The target is a type II toxin-antitoxin system VapC family toxin from Ornithinimicrobium.

Target sequence: MSTVFVDTSVLLLAQGGPHPLREGCRLFLSRCQAQSVEIHVSVAALQEFTSHRLRARPRRQVLHEAALLRRGLVLHPFDEQVLDAMLTLLEGSDLGGRDAVHAATATVAGFDHLVTTDRDFTGVPGLTSVDPAEWLLD

Starting minibinder sequence: DEYLAILFFEARGLMLPLPGYDELADLFDEAEDNPGDPAATDRLERRMEEAFDEADRSTAGDPDVRAMFRRNRRQFRRLIRELRRLQR

The two are predicted to dock like this:
Amino acid sequence: MSTVFVDTSVLLLAQGGPHPLREGCRLFLSRCQAQSVEIHVSVAALQEFTSHRLRARPRRQVLHEAALLRRGLVLHPFDEQVLDAMLTLLEGSDLGGRDAVHAATATVAGFDHLVTTDRDFTGVPGLTSVDPAEWLLD
Amino acid sequence: DEYLAILFFEARGLMLPLPGYDELADLFDEAEDNPGDPAATDRLERRMEEAFDEADRSTAGDPDVRAMFRRNRRQFRRLIRELRRLQR
């Protein structure tokens, strides 16, 4: 079973400018690709990615990036089930709204791990955050 | 033209996850906008080959990733050959 659930931070750091965490994100994504690990994300993650990249890069390039990512990722919808889960997480934690969307989507999709560069996911019931640099592939 | 657009779309996927992505994307735009210009093709080829060299060095400890980059490199070289064929 070779699947991972990833938040927006991993995608943005791998594609962005210089950053201390960039290489770990790039290597993680490279390993997933080389070993045919399915990468799962929320639809919101791709929306956040596209919106962020548009501020820095030409629109045509960003649309090409989005098309490539959509083809290579498994997208999970933001529906009422995810919204309900998100609101429950917000009631019981200090998560920001964007982080709550990713955690809720992962939980609804049946994942118990979230690959993220943000370690503030601690305390989300049933979900363990994992640093992309430390992810062990089967 | 549709054939060439498909080739460029597929080849752009190969620069993920290469180092220097933004620079590579700019060079892909130049080559795709100027498919009859050998200089644009040469600039893209030179920089992509440098990126593949860097990837090969940085993944020596990860054989599956290294093999993937080597396959991607061969696929990229097919784009370059096709561009040069159309420029003759």
């Amino acid at each position: 079973m070779s699947t991972v659930f990833v938040d927006t931070s991993v995608l943005l750091l791998a594609q962005g400018g210089p950053h201390p965490l960039r290489e770990g994100c790039r290597l993680f994504l490279s390993r997933c690709q080389a070993q045919s690990v399915e990468i799962h994300v929320s639809v919101a993650a791709l929306q956040e990615f596209t919106s962020h990249r548009l501020r820095a890069r030409p629109r045509r390039q960003v649309l090409h990036e989005a098309a490539l990512l959509r083809r290579g990722l498994v997208l999970h919808p933001f529906d009422e089930q995810v919204l309900d889960a998100m609101l429950t997480l917000l009631e019981g934690s200090d998560l920001g709204g964007r982080d709550a969307v990713h955690a809720a989507t992962a939980t609804v999709a049946g994942f118990d791990h979230l690959v993220t560069t943000d370690r503030d996911f601690t305390g989300v019931p049933g979900l363990t955050s994992v640093d992309p640099a430390e992810w062990l592939l089967d | 033209d549709e054939y060439l657009a498909i080739l460029f779309f597929e080849a752009r996927g190969l620069m993920l996850p290469l180092p220097g992505y933004d620079e590579l994307a700019d060079l892909f735009d130049e080559a795709e906008d100027n498919p009859g210009d050998p200089a644009a093709t040469d600039r893209l080829e030179r920089r992509m080959e440098e990126a593949f060299d860097e990837a090969d060095r940085s993944t020596a400890g990860d054989p599956d990733v290294r093999a993937m980059f080597r396959r991607n490199r061969r696929q990229f070289r097919r784009l370059i050959r096709e561009l040069r064929r159309l420029q003759r």

All structures and binding effects described here are predictions from computer-modelled interfaces, not measurements.

Candidate 1 changes D to Y at binder position 64 and ranks far lower than the starting design, which remains the baseline. The original aspartate, in helix 4, only grazes target A34 and Q35. With tyrosine there, the complex cannot be modelled reliably, so any clash by the bulky ring is conjecture.

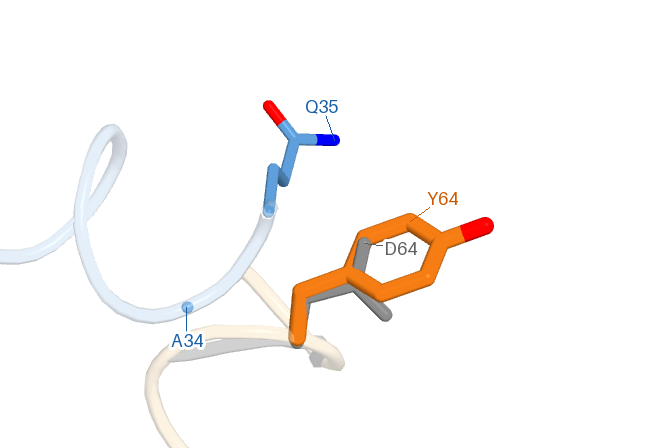
The D to Y substitution at position 64 is shown beside target A34 and Q35, with the old side chain gray, the new one orange and target residues blue. The close-ups each come from a single predicted structure, whose polar contacts are dashed; a bond that most other predictions lack is treated as absent in the text.

Candidate 2, with D to A at position 64, is predicted to bind better and becomes the baseline. Alanine makes only faint contact with target A34. The benefit may come from its small size and strong helix preference, or from removing a charge that has no partner on the target.

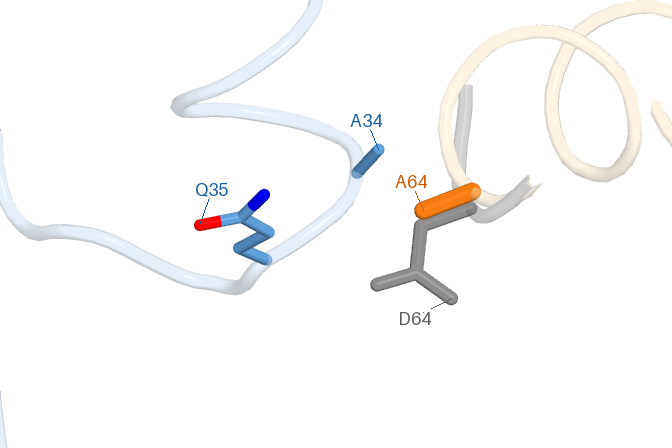
The D to A substitution at position 64 is shown with target A34 and Q35.

Candidate 3 combines D to G at position 1, F to M at 9 and P to L at 17. It ranks higher, and all three are carried forward. In the loop after helix 1, binder L17 keeps the backbone hydrogen bond to target R26 and adds packing against target L29 and S30, plausibly because leucine reaches farther than proline. Binder F69 also settles against target S30. Position 9 gives up its packing on target A67, L68 and R71, and position 1 makes no lasting contact in either form. The leucine is the likeliest contributor, but it is not tested alone.

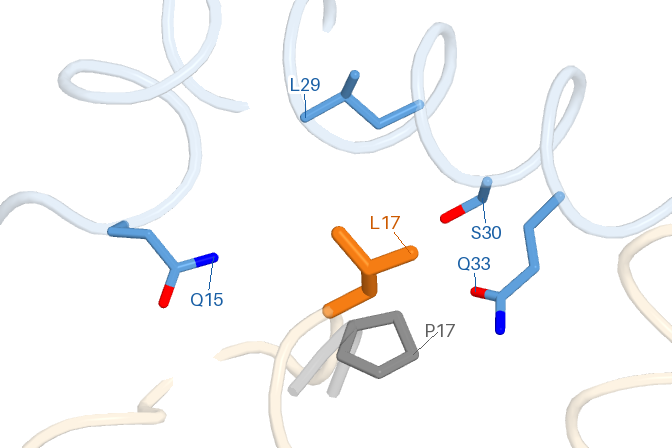
The P to L substitution at position 17 is shown with target Q15, L29, S30 and Q33.

Changing L to W at position 18, Y to R at 21 and F to L at 69 gives candidate 4, which is predicted to bind worse. Binder R21, in helix 2, replaces the tyrosine's hydrogen bond and packing on target E65 with a salt bridge, but brings a positive charge close to target R53. Binder W18 gains contact with target S30, while positions 17 and 69 lose theirs. Repulsion and rearranged packing may outweigh the new ion pair.

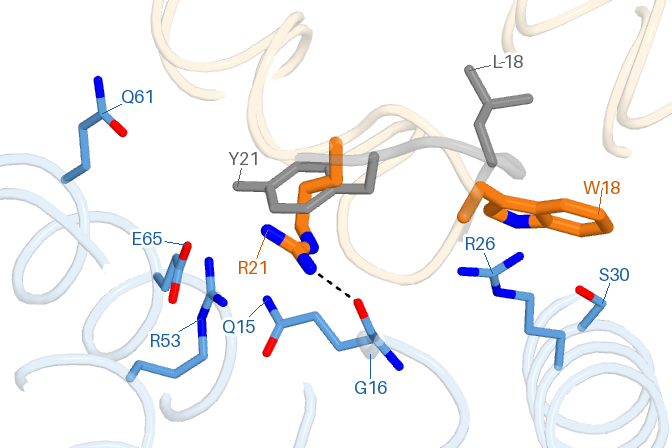
The substitutions Y to R at 21 and L to W at 18 are shown with target residues including R26, S30, R53 and E65.

Candidate 5 carries G to F at position 13, D to P at 26 and S to I at 58, and ranks lower than the baseline. Binder F13 adds packing on target L68 and G72, whereas I58 makes no stable contact. Proline removes the salt bridge from binder D26 to target R57 and its hydrogen bond to target Q61. Lacking a backbone NH, it may also distort helix 2, whose residues A25 and D29 lose their own hydrogen bonds to that glutamine.

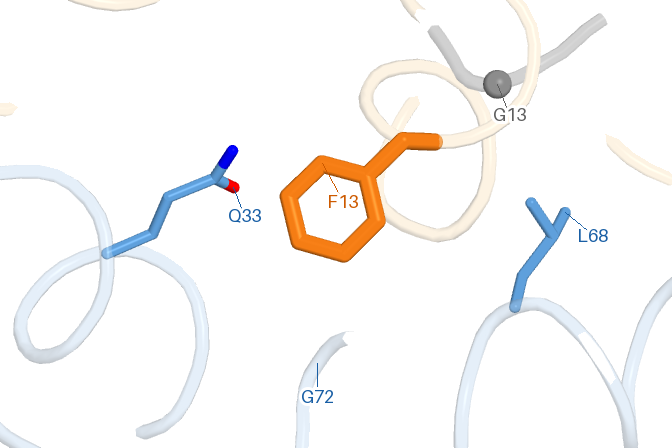
The G to F substitution at position 13 is shown with target Q33, L68 and G72.

Much worse binding is predicted for candidate 6, which has R to N at position 12, D to I at 29 and F to N at 69. The two asparagines lose the packing on target H64 and S30, respectively. Isoleucine cannot reproduce the salt bridge from binder D29 to target R60 or its hydrogen bond to target Q61. The binder shifts on the target, perhaps because three separate supports are weakened together.

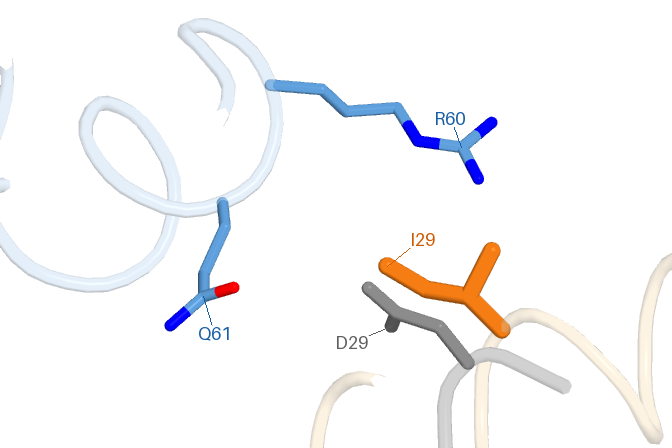
The D to I substitution at position 29 is shown with target R60 and Q61.

Candidate 7 introduces L to F at position 17, A to S at 25 and M to Q at 68, and it ranks lower. Binder F17 keeps the backbone bond to target R26 and the contact with L29, but trades target S30 for A14 and Q15. Binder S25, like the alanine, packs and hydrogen bonds with target Q61. In helix 4, binder M68 lies across target S30, Q33 and A34, of which the more polar glutamine retains only A34. Thinner coverage around target S30 is a plausible cost.

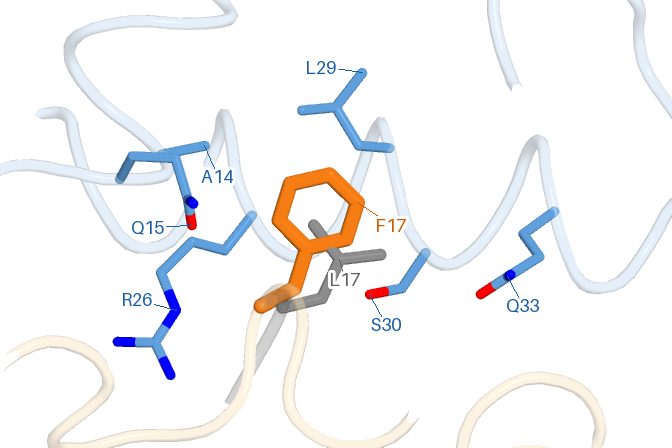
The L to F substitution at position 17 is shown with target A14, Q15, R26, L29, S30 and Q33.

With R to M at position 12, D to Q at 62 and M to Q at 68, candidate 8 falls far lower in the ranking. Position 12 leaves target H64, and binder Q68 packs only on target Q33. In the loop before helix 4, neutral Q62 rests on target L27 and forfeits the aspartate's salt bridge to target R31. The binder also moves, so the losses cannot be apportioned.

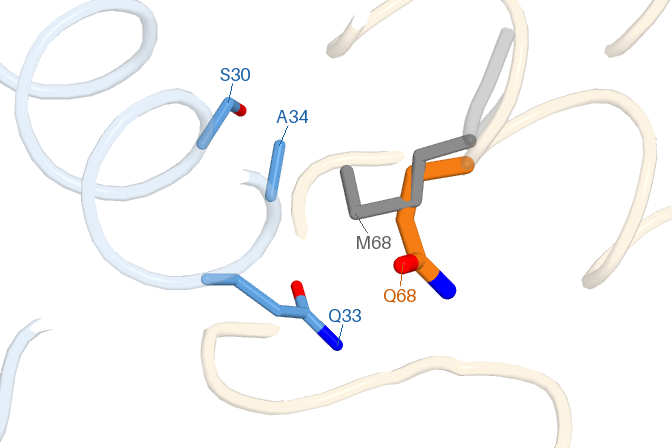
The M to Q substitution at position 68 is shown with target S30, Q33 and A34.

Candidate 9, comprising R to P at position 12, D to N at 22 and D to K at 26, is predicted to bind much worse. Binder N22 still hydrogen bonds to target R57, but lacks the aspartate's salt bridges to target R53 and R57. Binder K26 loses another bridge to R57 and reverses the charge facing this basic patch. Proline may meanwhile disturb helix 1, and in the altered pose it meets target R71 and G72 instead of H64.

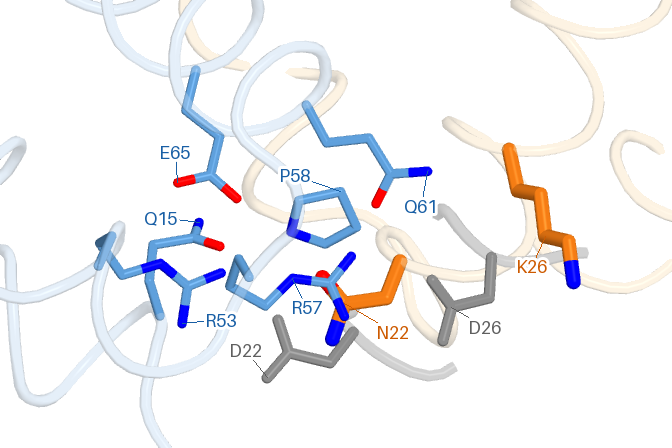
The substitutions D to N at 22 and D to K at 26 are shown with target residues including R53, R57, Q61 and E65.

In candidate 10, F to E at position 8, D to E at 62 and R to Q at 66 together rank higher and form the new baseline. Binder E8 accepts a hydrogen bond from target H64, where phenylalanine had no regular partner. Binder E62 preserves the salt bridge to target R31, and position 66 stays out of contact. Packing also appears between binder M9 and target L68, and between binder L17 and target Q33. All three substitutions make the binder more negative, which may suit this arginine-rich surface.

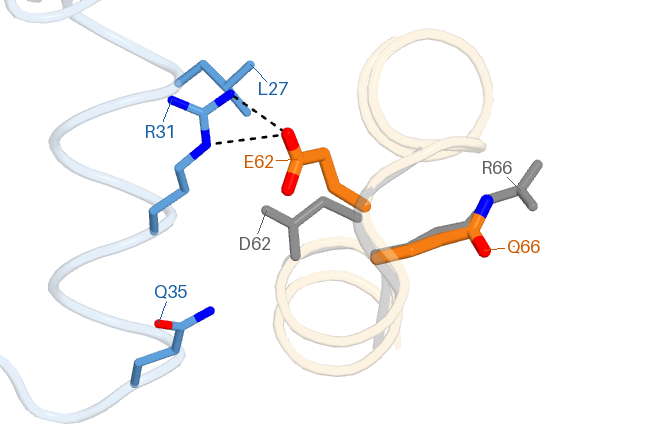
The substitutions D to E at 62 and R to Q at 66 are shown with target L27, R31 and Q35.

Candidate 11 has Y to E at position 3, A to V at 31 and N to H at 34. Its rank is about the same, and the baseline stays. None of these positions holds a contact with the target before or after. The hydrogen bond from binder E8 to target H64 disappears, suggesting that it is not essential.

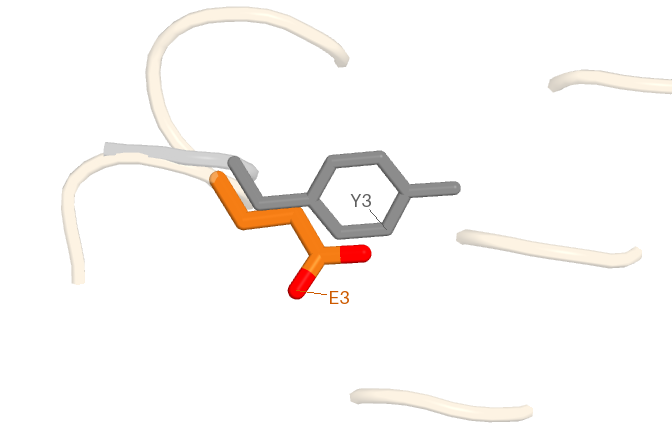
The Y to E substitution at position 3 is shown, with no target residue near enough to draw.

Candidate 12 is built from D to W at position 29, D to Q at 33 and A to W at 64, and is predicted to bind worse. Both aspartates lose their salt bridges to target R60, although binder W29 still packs on it and binder E8 forms a new bridge. Binder W64 reaches target Q35. The added aromatic contacts apparently do not make up for the lost charge pairing on helix 2.

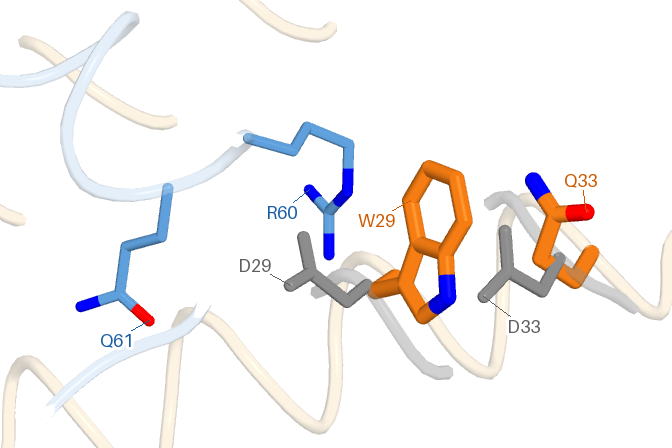
The substitutions D to W at 29 and D to Q at 33 are shown with target R60 and Q61.

A lower rank goes to candidate 13, with E to F at position 8, M to P at 9 and E to D at 62. Binder F8 cannot hydrogen bond to target H64, and P9 loses the packing on target L68 while placing a helix breaker in helix 1. Binder D62 still pairs with target R31, so the other two substitutions are the likelier cause.

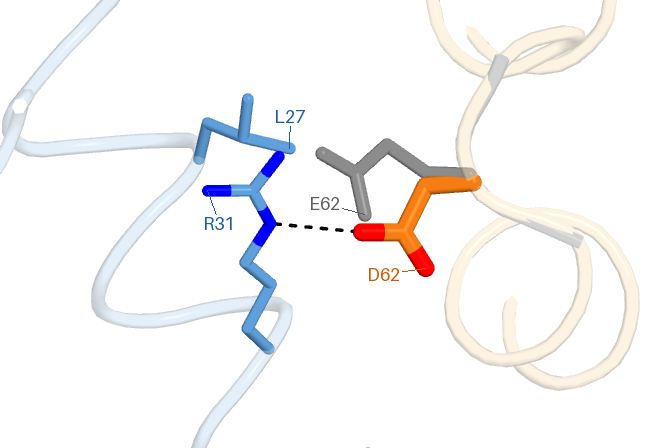
The E to D substitution at position 62 is shown with target L27 and R31.

Candidate 14 makes only the Y to E substitution at position 3 and is predicted to bind about as well as the baseline, which is retained. Neither side chain engages the target, so extra negative charge this far from the interface seems to offer little.

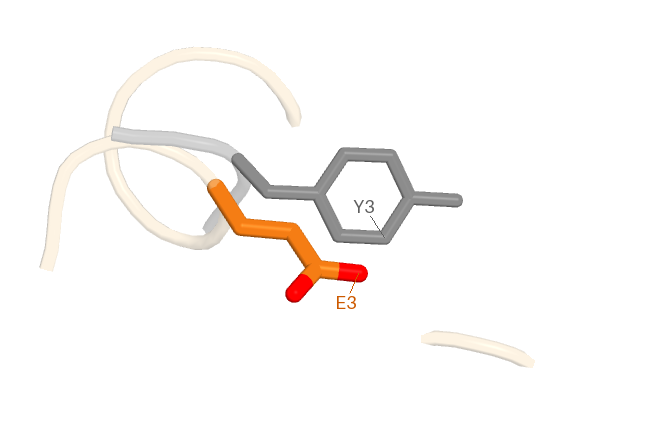
The lone Y to E substitution at position 3 is shown, with no target residue within drawing range.

Candidate 15 pairs D to S at position 22 and D to K at 29 with T to Y at 59, and ranks lower. Short, neutral binder S22 only brushes target R53 and R57. Binder K29 packs on target R60 but can no longer form a salt bridge with it. Binder Y59 gains packing on target L27, and binder E8 pairs with target R71, but these seem insufficient to replace the two aspartates.

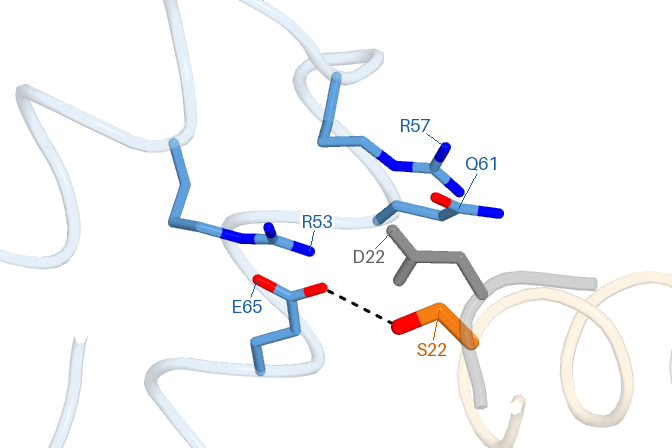
The D to S substitution at position 22 is shown with target R53, R57, Q61 and E65, the old binder being overlaid on the new pose.

Substituting Y to F at position 21, D to H at 29 and E to L at 62 yields candidate 16, for which far worse binding is predicted. Without the hydroxyl, binder F21 packs on target E65 but cannot hydrogen bond to it. Binder H29 offers target R60 a hydrogen bond in place of a salt bridge, and binder L62 merely packs on target R31. All three sites stay in contact, which suggests that their polar chemistry matters beyond shape.

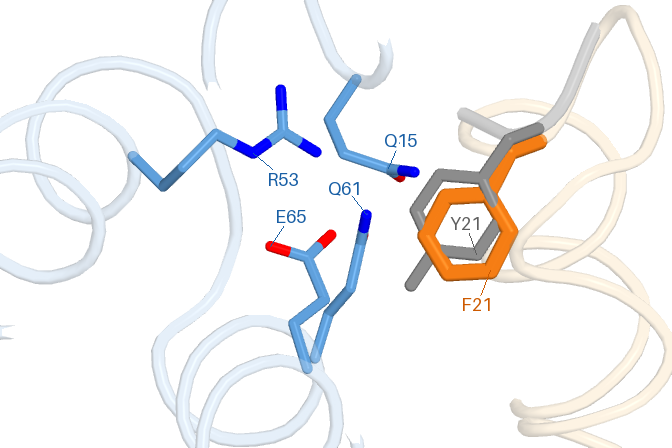
The Y to F substitution at position 21 is shown with target Q15, R53, Q61 and E65.

Candidate 17, a single L to V substitution at position 24, ranks lower. Neither residue has a persistent target contact, yet hydrogen bonds from binder E8 to target H64 and from the binder L17 backbone to target R26 are lost. The effect is presumably indirect, as the smaller, β-branched valine may support helix 2 less well.

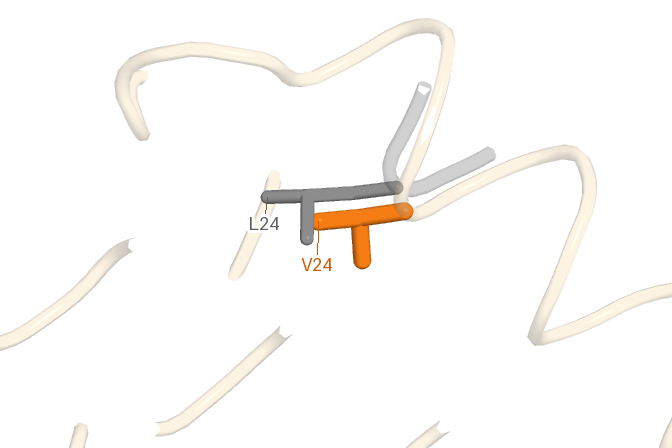
The L to V substitution at position 24 is shown, with no target residue close enough to appear.

Candidate 10 is the best design overall, with a confidently modelled interface and far better predicted binding than the start. It carries D to G at position 1, F to E at 8, F to M at 9, P to L at 17, D to E at 62, D to A at 64 and R to Q at 66.

Final sequence: GEYLAILEMEARGLMLLLPGYDELADLFDEAEDNPGDPAATDRLERRMEEAFDEADRSTAGEPAVQAMFRRNRRQFRRLIRELRRLQR

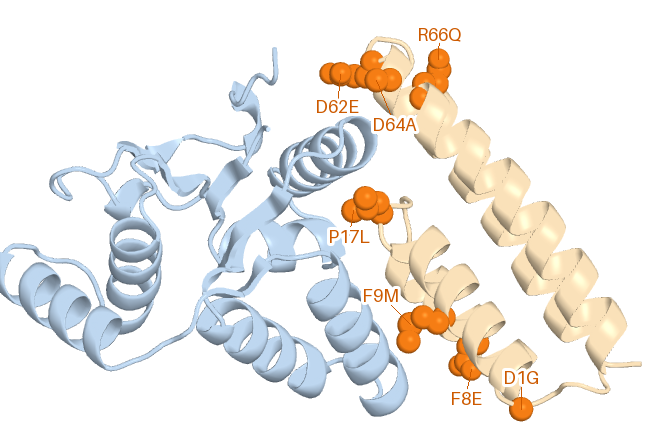
The whole final complex is shown with the target pale blue, the binder pale orange and side chains that differ from the start as orange spheres.

For this target, the predictions favor acidic side chains facing its arginines: binder D22 and D26 toward target R53 and R57, binder D29, E32 and D33 toward target R60, and D or E at binder position 62 toward target R31. They also favor a tyrosine at 21 to hydrogen bond with target E65, and hydrophobic L17, V65, M68 and F69 on the binder to cover the surface around target S30. On helix 1, the preferred arrangement has R12 against target H64, with M9 and L16 on target L68. Small alanine is favored at binder position 64, and leucine over valine at 24.

The predictions disfavor neutralizing or reversing the interface acids, placing proline within helices 1 and 2, putting a large aromatic at 64, and replacing binder R12, M68 or F69 with the residues tried here. Most of these preferences are inferred from combined substitutions, since only positions 3, 24 and 64 are varied alone.